Engineer: The target is cold shock protein 2 from Planctomycetia: MSQGTIKKLTDKGFGFIQGERGDIFFHLSSCDDCQFDDLREGQLVEYTEGQGPKGPRAENVRLIEG

The starting binder is a nanobody: QVQLVESGGGLVQAGGSLRLSCAASGYTDDDYAIGWYRQAPGKERELVAGIYLIGGLTYYADSVKGRFTISRDNAKNTVYLQMNSLKPEDTAVYYCAARDLTEPDLDYWGQGTQVTVSS

Computed backbone of the complex, before any changes:
């Protein structure tokens, strides 16, 4: 599990997390135990770094503090 | 519909340089990431570099960091991969791909361009 801070949220269901190895993309479908629409920029999250043919993305995104 | 056309491949000596181009059309928003991928014979396709159109964030495979640079010409809707200090192990078919950030399971792929680096 990696940790990061929500850096940017769009109204189109995706955003970016500022992580330890730079910014990483995430989609609303990767949110665990939270709703994308409830997220705010600056919140601390944990996530799994996804690897695949499409490149890096965050999966299993969860708030660490509410 | 998104369409991608690669160009710029060819034969080059080790230590040389090439610039690949990916001309993209069919999208009007910055809701895509454009990536370069490569596949050598007998190997799986691997990520080389990518750029998120919103914000311009770039990312690279470790094997190409410091040698390759991805960039975008906003006026021409074209993404470039500048490949310097080429090595024989860079030999592959290079593909340009667009990842729809609103629907992350939806990708568009170009036909590929061959890069051959001779020793």
């Amino acid at each position: 599990m990696s940790q990061g801070t929500i850096k940017k949220l769009t109204d189109k269901g995706f955003g970016f997390i500022q992580g330890e190895r730079g910014d990483i993309f995430f989609h609303l479908s990767s949110c665990d135990d939270c709703q994308f629409d409830d997220l705010r920029e600056g919140q601390l999250v944990e996530y799994t770094e996804g690897q695949g043919p499409k490149g890096p993305r965050a999966e299993n995104v969860r708030l660490i503090e509410g | 519909q998104v369409q991608l056309v690669e160009s710029g491949g060819g034969l080059v000596q080790a230590g040389g340089s090439l610039r690949l181009s990916c001309a993209a059309s069919g999208y009007t928003d910055d809701d895509y990431a454009i990536g370069w991928y490569r596949q050598a014979p007998g190997k799986e396709r691997e990520l080389v570099a990518g750029i998120y159109l919103i914000g311009g964030l770039t990312y690279y495979a470790d094997s190409v960091k410091g040698r390759f640079t991805i960039s975008r010409d906003n006026a021409k809707n074209t993404v470039y991969l500048q490949m310097n200090s080429l090595k024989p192990e860079d030999t592959a078919v290079y593909y340009c791909a667009a990842r729809d950030l609103t629907e992350p399971d939806l990708d568009y792929w170009g036909q590929g361009t061959q890069v051959t680096v001779s020793s």

Where do they meet?

Analyst: On target strands that expose F14, F16, F25 and H27, bordered by positively charged K8 and R57 and the loop lysines K12 and K54. Numbering is sequential along each chain and follows no antibody scheme. All structures and binding outcomes here are computed predictions, not measurements.

Engineer: In the binder's CDR3, D105 makes a salt bridge and a backbone hydrogen bond with target K54. What is the effect of D105Y on binding?

Analyst: Neutral, as predicted. The tyrosine only grazes K54, and binder P104 also loses its hydrogen bond to that lysine, so these links seem dispensable. The starting design remains our reference, the design each mutant is built on and compared with.

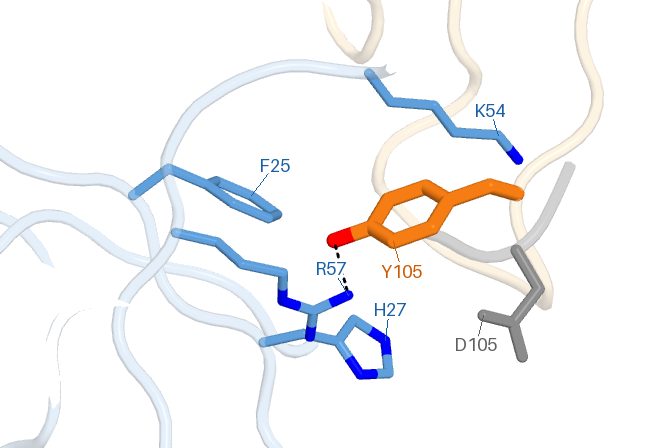
D105Y, with the old side chain gray, the new one orange, and target F25, H27, K54 and R57 blue. Only one of the repeated predictions is pictured each time, with dashes for its possible hydrogen bonds; some don't hold up in repeat predictions, and the text doesn't count them.

Engineer: G55 in CDR2 has no lasting contact with the target. Does G55I raise, lower or preserve binding?

Analyst: It raises predicted binding. Isoleucine rests against target K8 and F16, probably covering nonpolar surface that glycine leaves open. Although binder D31 loses touch with target F14, this mutant becomes the reference.

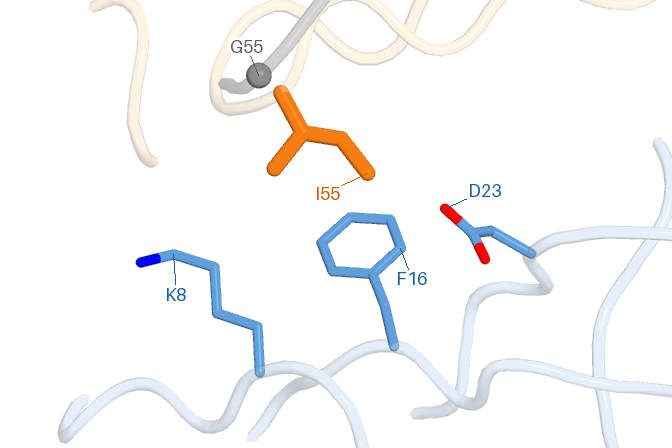
G55I with target K8, F16 and D23.

Engineer: Its neighbour I54 also lies against target K8 and F16. Which way does binding move with I54F?

Analyst: Downward in the prediction. The ring adds target T10, but binder I55 loses target K8, and framework Y37 loses a hydrogen bond to the backbone of target P53. The larger side chain may disturb the surrounding fit.

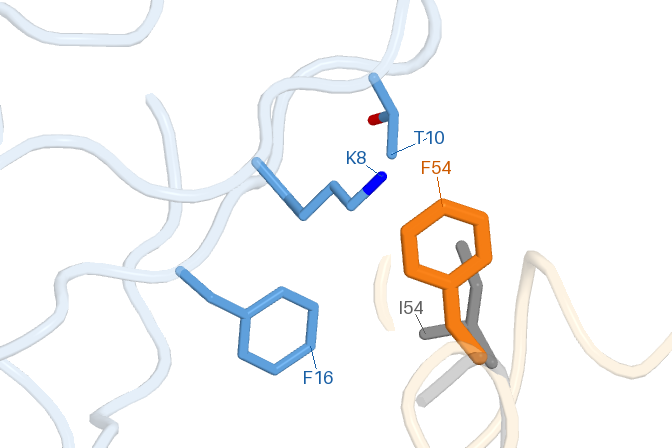
I54F with target K8, T10 and F16.

Engineer: In CDR3, R99 and D107 both touch target K54, the first hydrogen bonding to its backbone and the second forming a salt bridge. Does R99Y with D107I reduce affinity?

Analyst: No, predicted affinity seems steady. Y99 touches target K54 and hydrogen bonds to target R57, while I107 makes no stable contact. A gain may offset a loss, and neither mutation is kept.

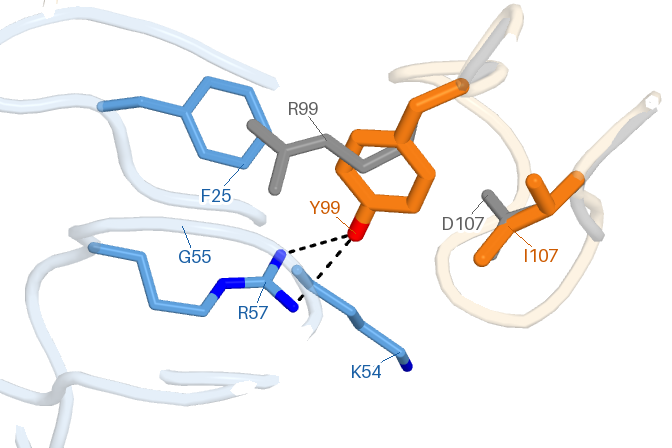
R99Y and D107I with target F25, K54, G55 and R57.

Engineer: A33 in CDR1 has no regular target partner. P104 in CDR3 touches target H27 and makes a backbone hydrogen bond to target K54. What is expected of A33R with P104L?

Analyst: They are expected to enhance binding, and both enter the reference. R33 hydrogen bonds to the backbone of target K54, L104 covers target F25 and H27, and framework L47 now meets K54. These gains apparently outweigh the costs: binder Y37 and Y52 lose hydrogen bonds to the target backbone, and binder R99 sits near the like charges of target K54 and R57. Neither mutation can be credited alone.

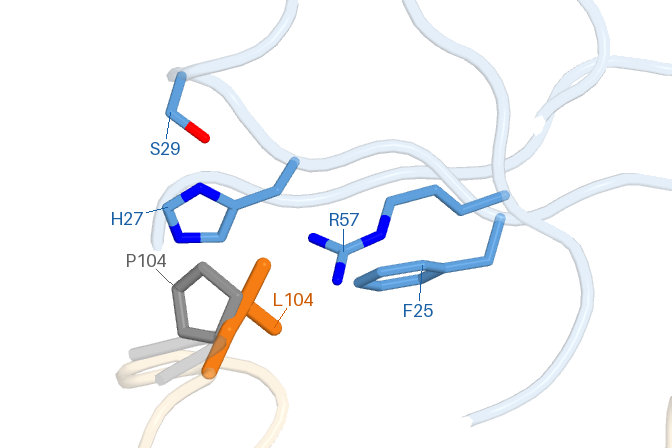
P104L with target F25, H27, S29 and R57.

Engineer: L101 in CDR3 sits against target F14 and F25. What is the effect of L101I?

Analyst: Strongly negative, by prediction. Isoleucine reaches both rings, but binder T102 loses target F14 and its backbone hydrogen bond to target H27, and binder L47 leaves target K54. Branching closer to the backbone probably shifts this stretch of loop.

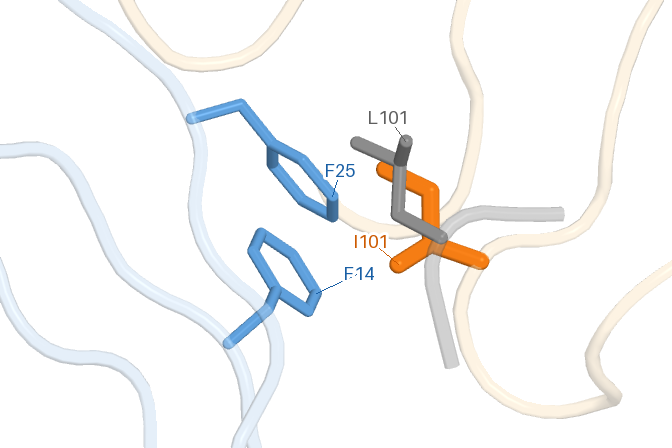
L101I with target F14 and F25.

Engineer: L57 in CDR2 contacts target F16 and D23, and binder L104 contacts target F25 and H27. Does L57I with L104D raise, lower or preserve binding?

Analyst: It lowers modelled binding. I57 keeps the same partners. D104 gains a hydrogen bond to target S29 and a salt bridge to target R57, but gives up F25. At target K54, binder D105 replaces D107 in the salt bridge and L47 falls away. Uncovering F25 may cost more than the polar links repay, though L57I could share the blame.

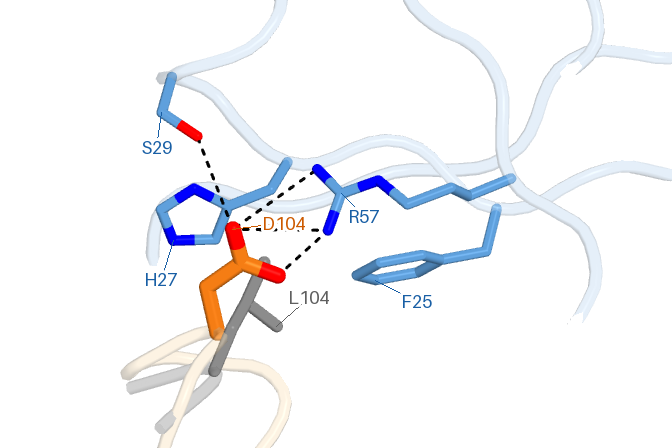
L104D with target F25, H27, S29 and R57.

Engineer: Y52 in CDR2 spans target F16 and F25. In which direction does Y52D take binding?

Analyst: Downward: computed binding deteriorates. Aspartate retains only F16, and binder L47 loses target K54. New hydrogen bonds from binder R33 and Y37 to the target backbone, and less charge crowding at binder R99, do not compensate. A small charged group probably suits this aromatic patch poorly.

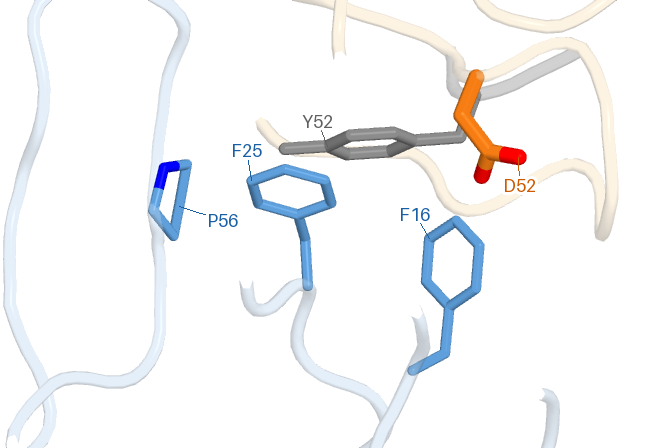
Y52D with target F16, F25 and P56.

Engineer: Binder D107 forms a salt bridge with target K54. Does D107W reduce affinity?

Analyst: Yes, predicted affinity seems to decrease. Tryptophan leans on the lysine without pairing its charge, and binder L47 loses contact there. The aspartate was expendable alongside R99Y, so its charge may matter more with binder R33 and R99 both nearby, or tryptophan may simply be too bulky.

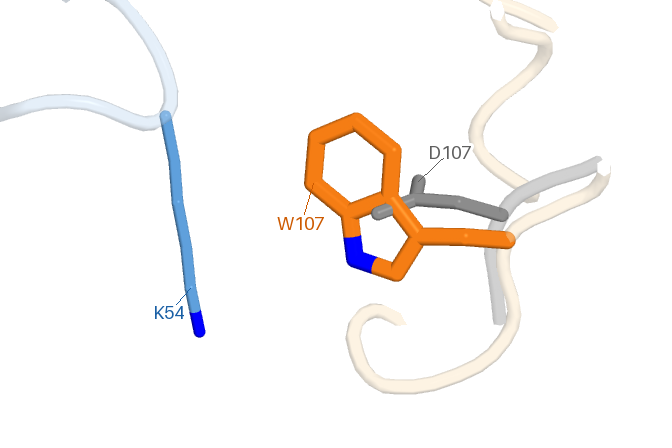
D107W with target K54.

Engineer: Y59 in CDR2 rests on target P56, and binder L104 on target F25 and H27. Briefly, what should Y59Q with L104Y do?

Analyst: It is expected to diminish binding. Q59 hardly reaches P56, Y104 finds no stable contact, and binder L47 parts from target K54. Lost nonpolar packing is the likely cause, but the shares of the two mutations cannot be separated.

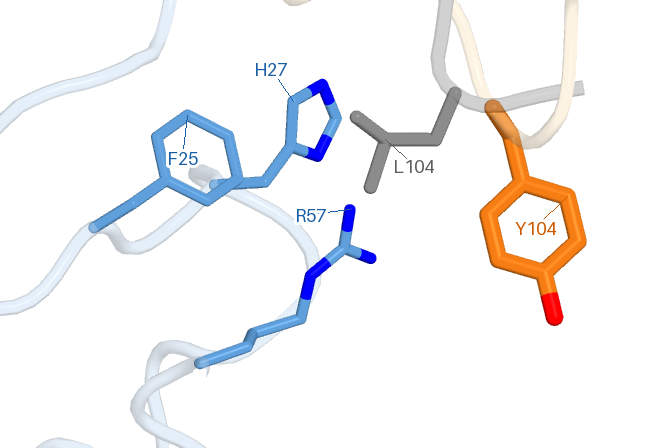
L104Y with target F25, H27 and R57.

Engineer: D31 in CDR1 lies against target K12 and forms a salt bridge with it. What is the effect of D31G?

Analyst: Neutral, in the prediction. Glycine only brushes target K12 and F14, and binder T102 loses F14. The salt bridge seems to add little, perhaps because water competes for those charges. The reference keeps D31.

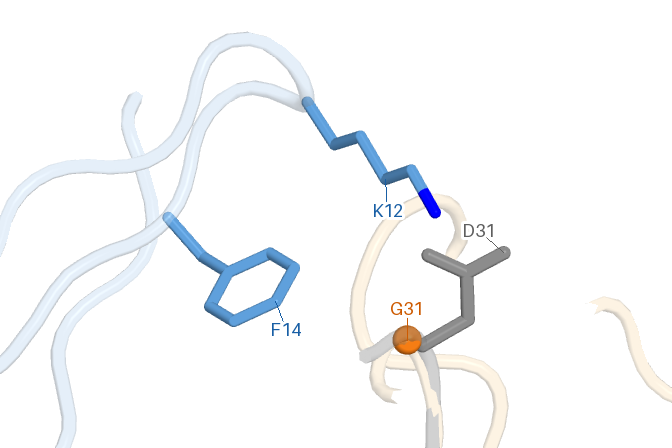
D31G with target K12 and F14.

Engineer: Binder I55 currently touches target F16, while L104 has target F25 and H27. Does I55W with L104E raise, lower or preserve binding?

Analyst: It lowers predicted binding. W55 reaches target K8, T10 and F16, but binder I54 loses K8. E104 hydrogen bonds to target H27, S29 and K54 and pairs with target R57, yet leaves F25. Binder D105 gains a salt bridge to K54 as L47 withdraws. As with L104D, added polar links may not replace packing on F25, though the bulky tryptophan could also be responsible.

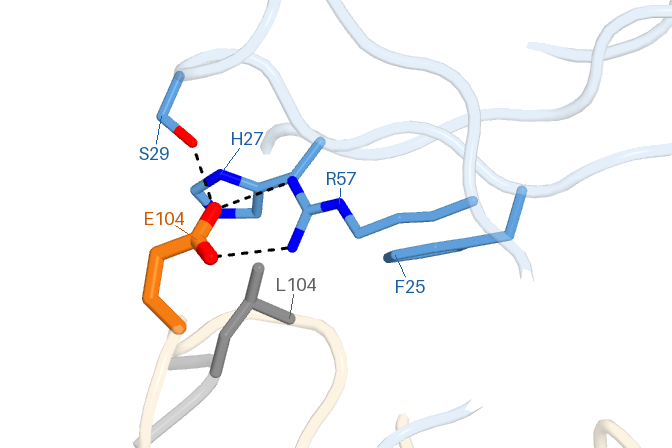
L104E with target F25, H27, S29 and R57.

Engineer: Which way does binding go with I55G, which returns that binder contact with target F16 to glycine?

Analyst: Downward, as modelled. Glycine makes no lasting contact, and although binder D31 and I54 pick up target F14, that is not enough. This supports the idea that the isoleucine side chain itself contributes.

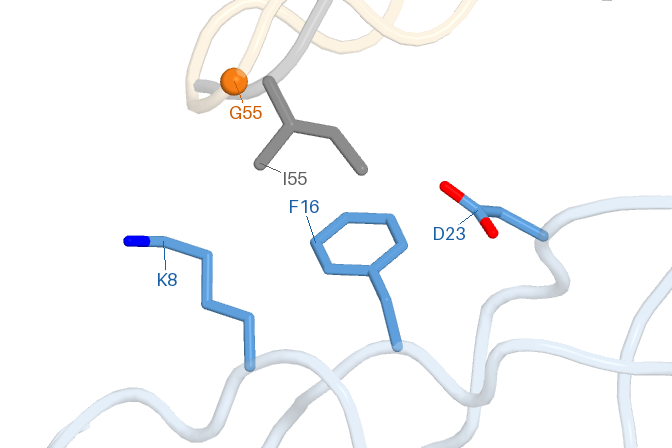
I55G with target K8, F16 and D23.

Engineer: Binder L57 lies against target F16 and D23. Does L57P reduce affinity?

Analyst: Yes, predicted affinity falls sharply. Proline touches the same residues, so the contacts do not explain it. Its constrained backbone and missing amide hydrogen might strain CDR2.

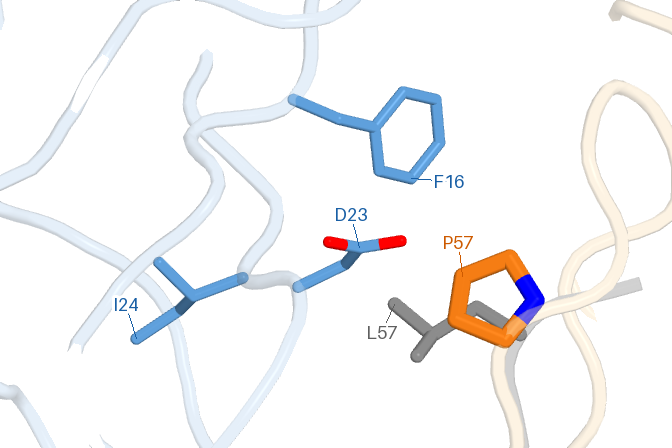
L57P with target F16, D23 and I24.

Engineer: T102 in CDR3 touches target K12 and F14 and makes a backbone hydrogen bond to target H27. What is the expected effect of T102V?

Analyst: It is expected to enhance binding, and it joins the reference. The contacts are unchanged. Valine has nearly the same shape, with a methyl in place of the hydroxyl, which plausibly suits the F14 ring and the hydrocarbon stem of K12.

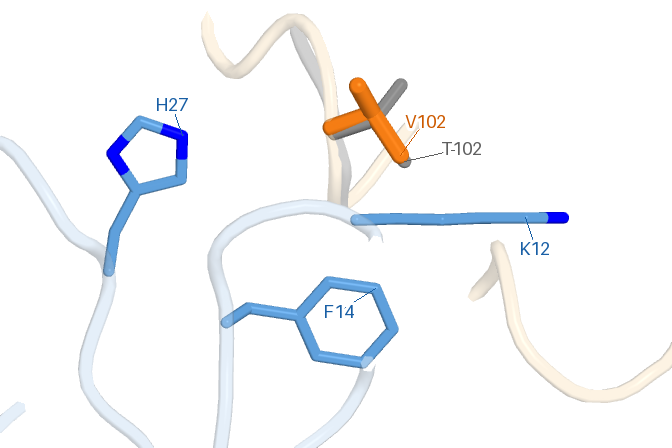
T102V with target K12, F14 and H27.

Engineer: Binder D31 pairs with target K12, while binder R99 touches target K54, close to its charge and that of target R57. What is the effect of D31L with R99E?

Analyst: Strongly negative, by prediction. L31 has no stable contact, and E99 scarcely meets K54 despite its opposite charge. Binder L101 and L104 both lose target F25, while binder Y32 gains it and Y59 engages target K54 and G55. This suggests a rearranged interface. The tolerance of D31G casts suspicion on R99E, but neither of these mutations is tested alone.

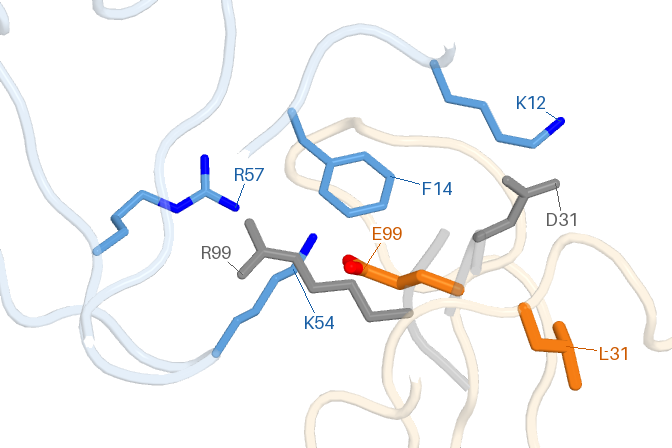
R99E and D31L with target K12, F14, K54 and R57.

Engineer: Which design is best overall?

Analyst: The one carrying A33R, G55I, T102V and P104L: QVQLVESGGGLVQAGGSLRLSCAASGYTDDDYRIGWYRQAPGKERELVAGIYLIIGLTYYADSVKGRFTISRDNAKNTVYLQMNSLKPEDTAVYYCAARDLVELDLDYWGQGTQVTVSS

It is predicted to bind far better than the start, with moderate confidence in the modelled interface.

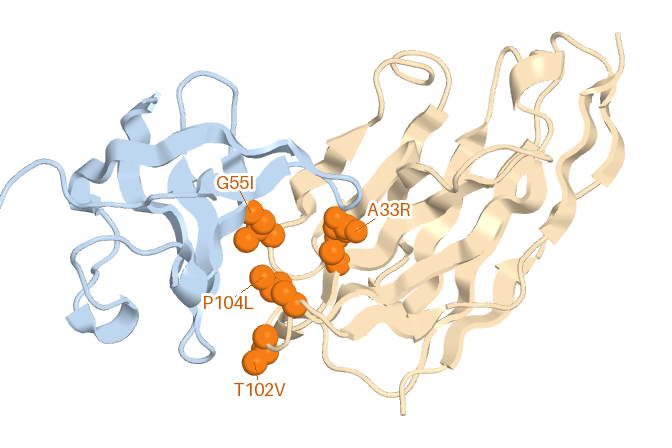
The whole final complex, with the target pale blue, the binder pale orange and the side chains that differ from the start as orange spheres.

Engineer: What does this target want from a binder?

Analyst: The predictions favor closely fitted nonpolar cover for its aromatic residues. In CDR2, that means Y52 across target F16 and F25, aliphatic I54, I55 and L57 around F16, and probably Y59 on target P56. In CDR3, it means L101, V102 and L104 over target F14, F25 and H27, with the backbone hydrogen bond from V102 intact. Binder R33, L47, R99 and D107 surround target K54, although R33 and L104 are favored only as a pair.

On the binder, the predictions argue against larger aromatics at 54 and 107, aspartate at 52, glycine at 55, and especially proline at 57 or isoleucine at 101. Mutants with an acid at 99 or 104, or tyrosine at 104, also fare worse, always alongside another mutation. Despite the site's positive border, extra salt bridges appear to be a poor trade for packing on its rings.